# A helical minibinder against a STAS/SEC14 domain protein

The starting design was a helical minibinder of 68 residues, and it had no well-defined position on its target, a bacterial STAS/SEC14 domain-containing protein.

Target sequence: MVSLEVGKLLLTLRFLPPYADGDERDYLAALAGIGERTDPFMLLTLFGGGGRLSADGERAQALWFKATRKTLSERCLAIAIVRPDASRKMQETFQKLWPMPTKVFQDESEARDFLSSHAPAG

Starting binder sequence: NNGPKTPQEILDEFVDKKLDLQIEYGSKVIKAQKEGKGTKALFEEAMKAFREAEADYKKAINEWEKAQ

Co-folded model of the target and the binder:
Amino acid sequence: MVSLEVGKLLLTLRFLPPYADGDERDYLAALAGIGERTDPFMLLTLFGGGGRLSADGERAQALWFKATRKTLSERCLAIAIVRPDASRKMQETFQKLWPMPTKVFQDESEARDFLSSHAPAG
Amino acid sequence: NNGPKTPQEILDEFVDKKLDLQIEYGSKVIKAQKEGKGTKALFEEAMKAFREAEADYKKAINEWEKAQ
């Protein structure tokens, strides 16, 4: 199951069980929606850890990252990634990919607290 | 802008290189799969190229630190 919940400031991307054949298409569509944001936003991503992309999907994701990295760095205020297998090594890897505050969590509540701490004042 | 690269610019170049490698080897893997060929050798080549790109990044950061 893939969904993108769109709030005024917070986008929530879910890629969770049960997994289905259409998930890859829906995930790539969600990435496109994120990349089209024109207002400042924060991103919460929730992964179950069992979703897989085909080679085509992985290539499309890489092309999306390459095309949107500059826009994301200008518009995205913070990223929180929730995974059951979150680790310090994974945290260090994601920090190298993104210039904005980015953190990996096992607990969604902690991830939401992190994002709240980076929300614009006022 | 032709000024000295910042650590963020050095990191951005490394990330761009990794994405380029992912796209290049992703295309090769897709072609090999369509032709019914194995992909293990492509994965090993990709991992070597990623390690070389990371080594180049670490060298550039070290050189920046020494120049400060």
């Amino acid at each position: 199951m893939v969904s993108l919940e769109v709030g005024k400031l917070l986008l929530t991307l879910r890629f969770l069980p049960p997994y289905a054949d259409g998930d890859e298409r829906d995930y790539l569509a969600a990435l496109a929606g994120i990349g089209e944001r024109t207002d400042p936003f924060m991103l919460l991503t929730l992964f179950g850890g069992g979703g897989r992309l085909s080679a085509d999907g992985e290539r499309a994701q890489a092309l999306w990252f390459k095309a949107t990295r500059k826009t994301l760095s200008e518009r995205c205020l913070a990223i929180a990634i929730v995974r059951p297998d979150a680790s310090r090594k994974m945290q260090e890897t994601f920090q190298k990919l993104w210039p904005m505050p980015t953190k990996v969590f096992q607990d969604e509540s902690e991830a939401r607290d992190f994002l709240s701490s980076h929300a614009p004042a006022g | 802008n032709n000024g000295p690269k910042t650590p963020q610019e050095i990191l951005d170049e490394f990330v761009d290189k990794k994405l380029d490698l992912q796209i290049e080897y992703g295309s090769k893997v897709i072609k090999a799969q369509k032709e019914g060929k194995g992909t293990k050798a492509l994965f090993e080549e990709a991992m070597k190229a990623f390690r070389e790109a990371e080594a180049d990044y670490k060298k550039a950061i070290n050189e920046w630190e020494k120049a400060q």

All structures and effects described here were predicted by computer, and none was confirmed by experiment. At each step, mutations were made in the parent sequence, meaning the best design up to that point. Mutated residues always belong to the binder.

## The first helix and target Arg59

Step 1 introduced Ile23Leu, and the variant was predicted to bind worse. The mutation moved a branch in the side chain without changing its size. Neither design could be placed reliably on the target, so no contact explained the loss, and Ile23 was retained.

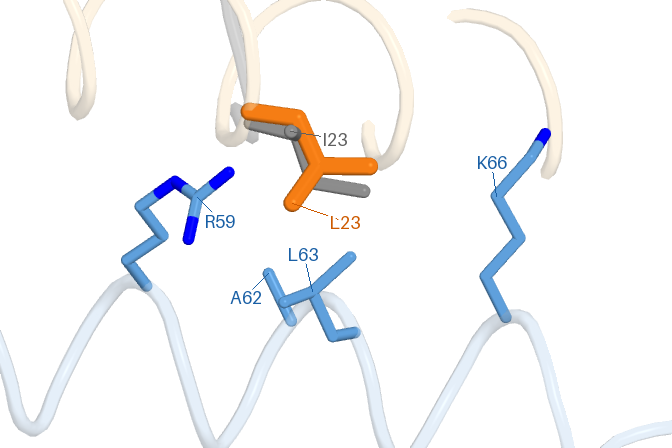
Ile23Leu, with the old side chain in gray, the new one in orange, and target Arg59, Ala62, Leu63 and Lys66 in blue. Here and below, any dashes link polar atoms that lie close in one sampled model; the description keeps to bonds found in a majority of the models.

In step 2, Ser27Glu left the expected affinity about the same. Unlike its parent, the variant took up a definite position, with Glu27 lying against target Arg59 and forming a salt bridge to it. This pairing brought no net gain, and the mutation was not kept.

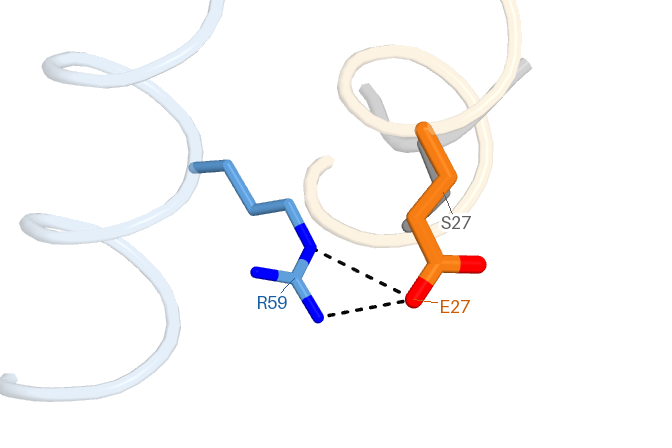
Ser27Glu beside target Arg59.

With Gly26Leu in step 3, the modelled interface improved greatly. Where glycine had offered no side chain, Leu26 rested against target Ala55, Glu58 and Arg59 in a well-defined complex. Leucine probably covered the alanine methyl group and the hydrocarbon stems of the charged residues, and it may also have steadied the helix, which glycine tends to loosen. This variant became the parent sequence.

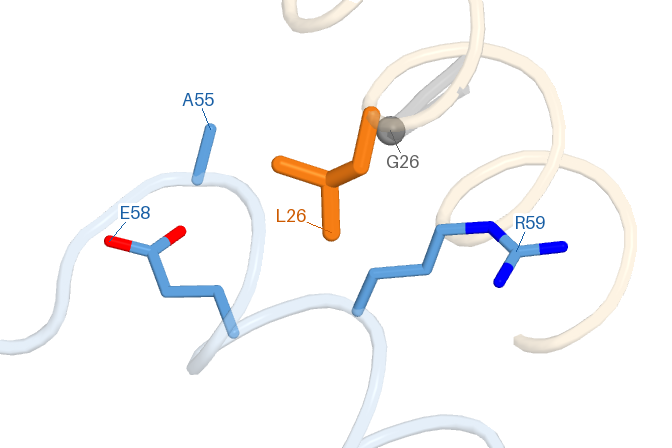
Gly26Leu with target Ala55, Glu58 and Arg59.

## Along the face of the first helix

Step 4 combined Asp12Asn/Leu26Pro/Ile30Leu and was predicted to destabilize the complex severely. In the parent, Asp12 made a salt bridge and a backbone hydrogen bond with target Arg69, while Ile30 lay near Leu26, against target Ala55, Asp56 and Arg59. The variant had no dependable placement. A helix-breaking proline in place of Leu26 was a likely cause, although its effect was not isolated.

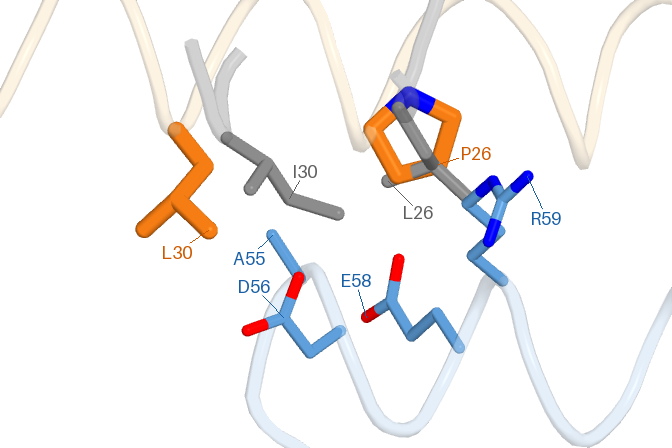
Leu26Pro/Ile30Leu with target Ala55, Asp56, Glu58 and Arg59.

Leu11Pro/Asp16Ala/Ile30Thr, in step 5, was expected to reduce affinity sharply. Leu11 had leaned on target Lys96 and Asp16 had paired with target Lys66, but the binder's position now became uncertain. Helix distortion by proline, the missing charge and a smaller, more polar residue at position 30 could each have contributed.

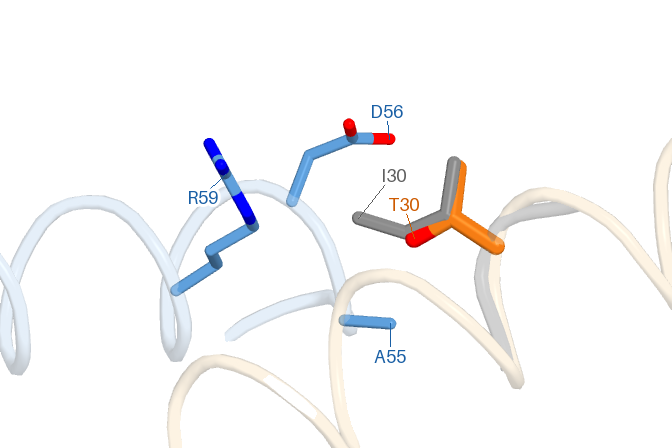
Ile30Thr, overlaid on the parent's pose, with target Ala55, Asp56 and Arg59.

Step 6 made Asp16Glu/Asp20Ser/Ile23Leu, and the modelled interaction became much weaker. Both aspartates had formed salt bridges with target Lys66, and Ile23 had nestled among target Arg59, Ala62 and Leu63. No clear arrangement remained. Ile23Leu had already been unfavorable alone, but lengthening one acidic side chain and removing the other may have added to the loss.

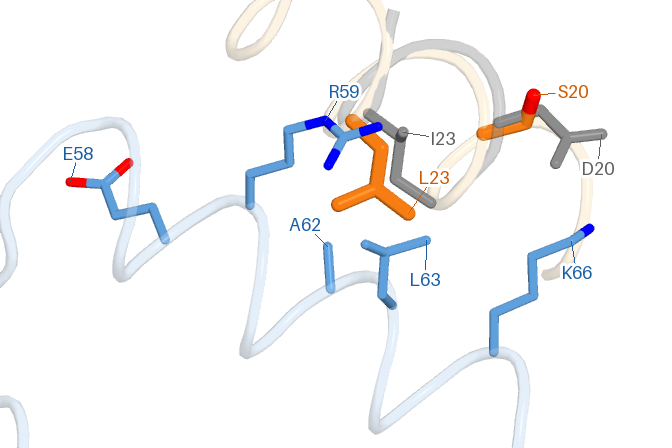
Asp20Ser/Ile23Leu, overlaid on the parent's pose, with target Glu58, Arg59, Ala62, Leu63 and Lys66.

The Asp20Tyr variant of step 7 was predicted to bind far worse. A neutral aromatic ring replaced the carboxylate that had paired with target Lys66, and the binder no longer docked convincingly. This single mutation suggested that position 20 needed a negative charge, a compact side chain, or both.

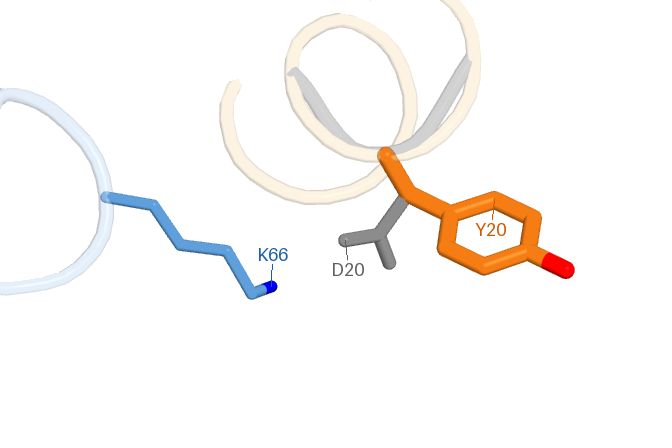
Asp20Tyr, overlaid on the parent's pose, with target Lys66.

In step 8, Gln33Phe caused the modelled interface to deteriorate markedly. Gln33 had only grazed target Ala55, yet the variant lost its defined position. So light a contact did not explain so large an effect.

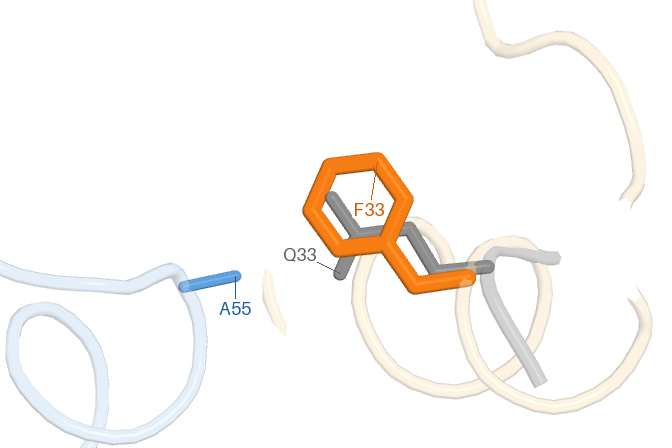
Gln33Phe, overlaid on the parent's pose, with target Ala55.

Step 9, Leu19Met/Asp20Asn/Gln33Glu, was expected to reduce affinity greatly. Leu19 had sat against target Phe65 and Lys66, whereas the variant could not be located with confidence. Asparagine keeps the size of aspartate without its charge, so the result was consistent with a need for the salt bridge at position 20. The more flexible methionine and the new charge at position 33 were also possible causes.

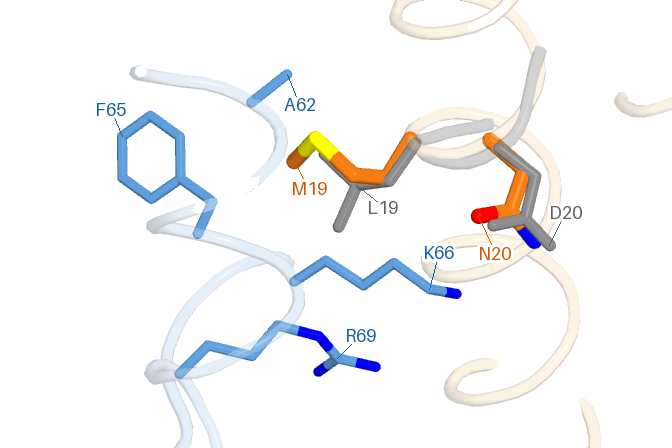
Leu19Met/Asp20Asn, overlaid on the parent's pose, with target Ala62, Phe65, Lys66 and Arg69.

After Ser27Glu/Ile30Tyr/Gln33Ile in step 10, the modelled interaction was far weaker. This time the binder stayed docked. Glu27 replaced the serine's hydrogen bond to target Arg59 with packing and a salt bridge, and Asp20 gained packing against target Lys66. However, Tyr30 met only target Asp56, giving up Ala55 and Arg59, and Ile33 made no lasting contact. These losses near target Ala55 may have outweighed the new charge pair.

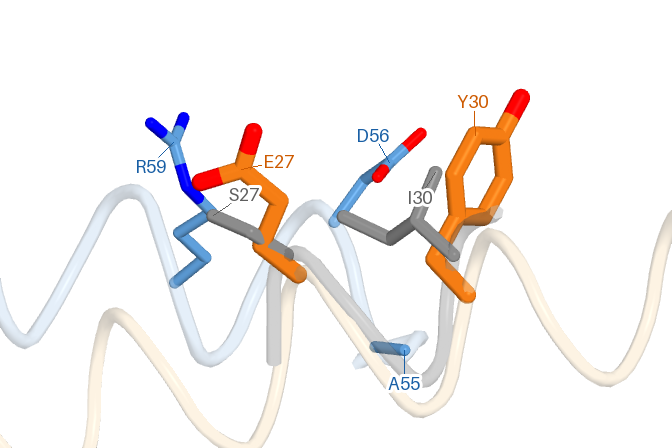
Ser27Glu/Ile30Tyr with target Ala55, Asp56 and Arg59.

## The N-terminal region, the second helix and the basic patch

Step 11 introduced Pro7Ala, and predicted binding was essentially unchanged. Neither residue made a persistent contact with the target from this position early in the first helix. The parent sequence still carried Gly26Leu alone.

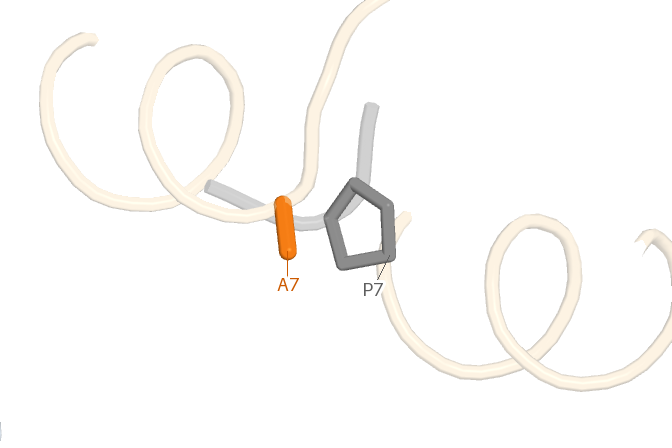
Pro7Ala, with no target residue near enough to be drawn.

Phe50Tyr, in step 12, left the modelled interface much as it was. This position in the second helix did not engage the target steadily, with or without the added hydroxyl group, and the mutation was not carried forward.

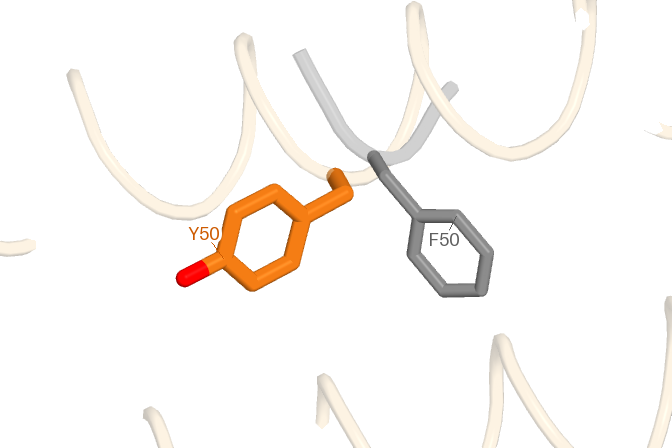
Phe50Tyr, with no target residue within drawing range.

In step 13, Asp20Trp was predicted to destabilize the complex strongly. The aspartate that bridged to target Lys66 was removed, and the binder's placement became unreliable. Like tyrosine, tryptophan added bulk while removing charge, so the two effects could not be separated.

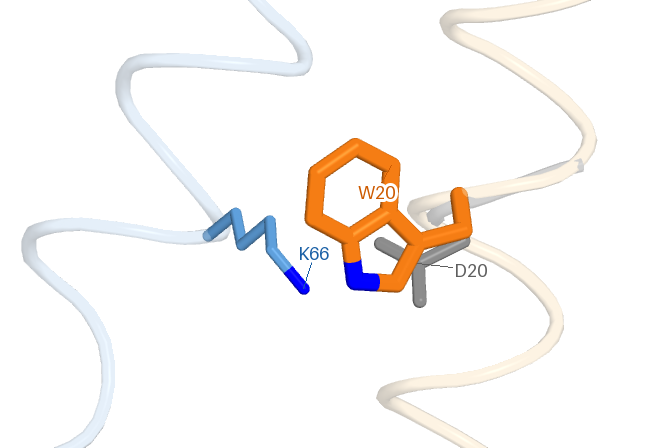
Asp20Trp, overlaid on the parent's pose, with target Lys66.

Step 14 made Val15Asp, and the design was predicted to bind much worse. Val15 had rested on target Arg69, whereas the variant found no settled position. Although aspartate can pair with arginine, this site probably called for nonpolar contact with the arginine's stem, where a carboxylate would be costly to bury.

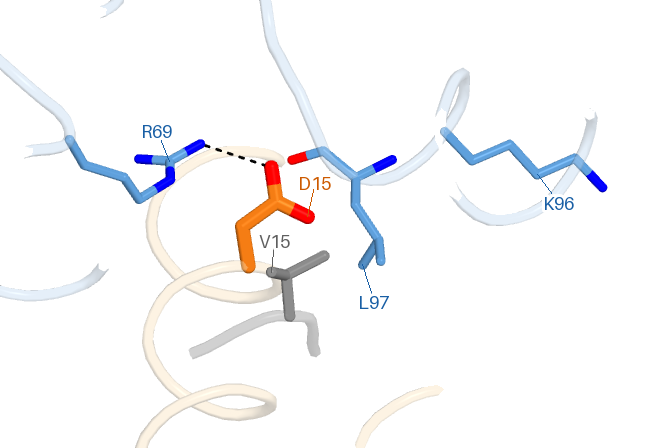
Val15Asp with target Arg69, Lys96 and Leu97.

## Around target Ala55, Glu58 and Arg59

Lys18Ala/Ser27Asp/Asn62Asp, in step 15, was expected to enhance affinity. Asp27 lay against target Arg59 and formed a salt bridge where serine had made a hydrogen bond. Binder positions 18 and 62 had no stable target contact before or after. Asp27 could not be given sole credit, especially as glutamate had formed a similar bridge in step 2 without benefit. All three mutations made the binder more negative, which may have suited a site rich in lysine and arginine, and all three entered the parent sequence.

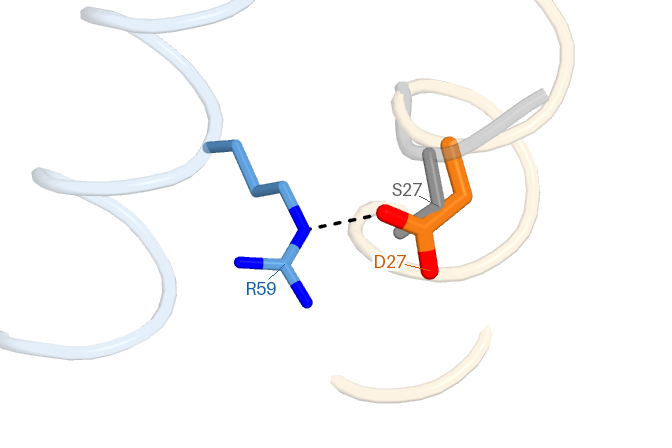
Ser27Asp beside target Arg59.

With Gln22Lys in step 16, the modelled interaction grew stronger. Gln22 had brushed target Ala62, and Lys22 lightly touched both Ala62 and Glu58. Farther along the helix, Asp12 gained packing against target Lys70, Val15 reached target Lys96, and Asp16 shifted its salt bridge from target Lys66 to Arg69. Attraction to Glu58 may have adjusted the seating of the helix, although Lys22 formed no salt bridge itself. The mutation was kept.

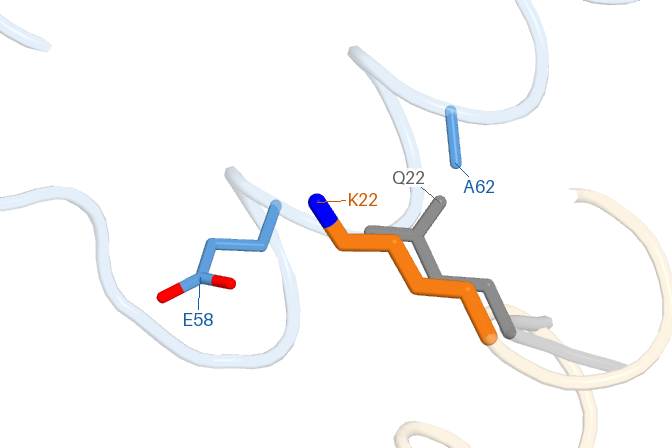
Gln22Lys with target Glu58 and Ala62.

Step 17 introduced Val29Phe, and the modelled interface deteriorated. Val29 had only skimmed target Ala55, whereas Phe29 pressed against it. The fuller contact did not account for the loss, though the ring may have been too bulky for this edge of the site. Val29 was retained.

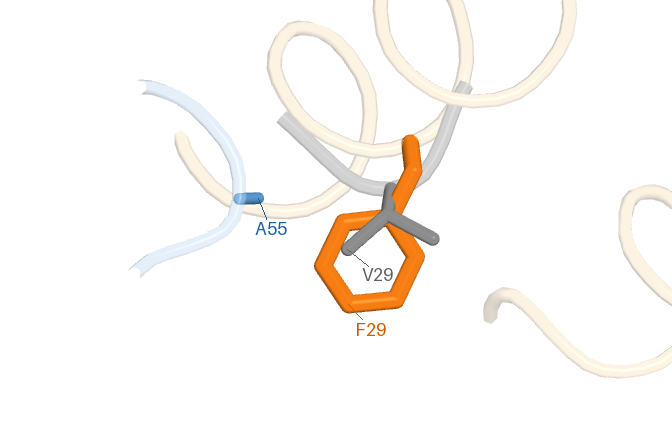
Val29Phe beside target Ala55.

## The whole interface

The best design was the product of step 16. It carried Lys18Ala/Gln22Lys/Gly26Leu/Ser27Asp/Asn62Asp, had a confidently modelled interface, and was predicted to bind far better than the starting design.

Final binder sequence: NNGPKTPQEILDEFVDKALDLKIEYLDKVIKAQKEGKGTKALFEEAMKAFREAEADYKKAIDEWEKAQ

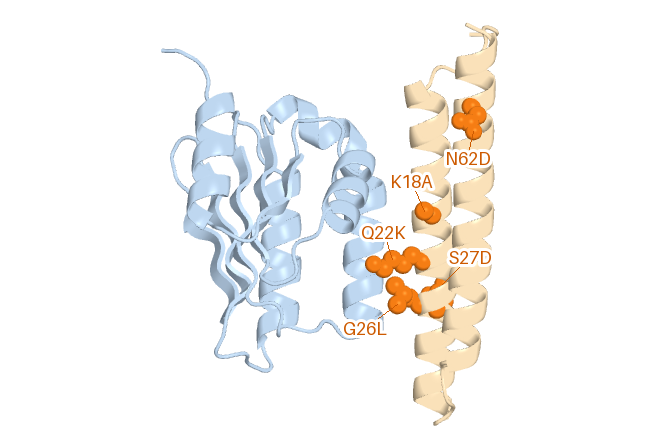
The final complex, with the target in pale blue, the binder in pale orange, and side chains that differ from the start as orange spheres.

The predictions favored a single binding helix with a stripe of aliphatic side chains. At one end, Leu11 met target Lys96, and Val15 met target Arg69, Lys96 and Leu97. In the middle, Leu19 covered target Phe65 and Lys66, while Ile23 fitted among target Arg59, Ala62 and Leu63. At the other end, Leu26 lay on target Ala55, Glu58 and Arg59, and Ile30 on target Ala55 and Asp56. Single mutations supported leucine over glycine at position 26, valine over aspartate at 15 and, in the starting background, isoleucine over leucine at 23. The evidence for positions 11, 19 and 30 came only from contacts and combined mutations.

Beside this stripe, the predictions favored acidic side chains facing the target's basic residues. Binder Asp12 paired with Arg69, Asp16 with Arg69 and Lys70, Asp20 with Lys66, and Asp27 with Arg59. The case was clearest for Asp20, since every variant lacking it was predicted to bind far worse. Near target Glu58, lysine was preferred to glutamine at binder position 22.

The changes to avoid, according to the predictions, were replacing Asp20, putting an acidic residue into the stripe at position 15, and placing aromatic rings at positions 29 or 33. Proline within the binding stretch of the helix and substitutions of Ile30 also appeared unfavorable, although these were seen only alongside other mutations.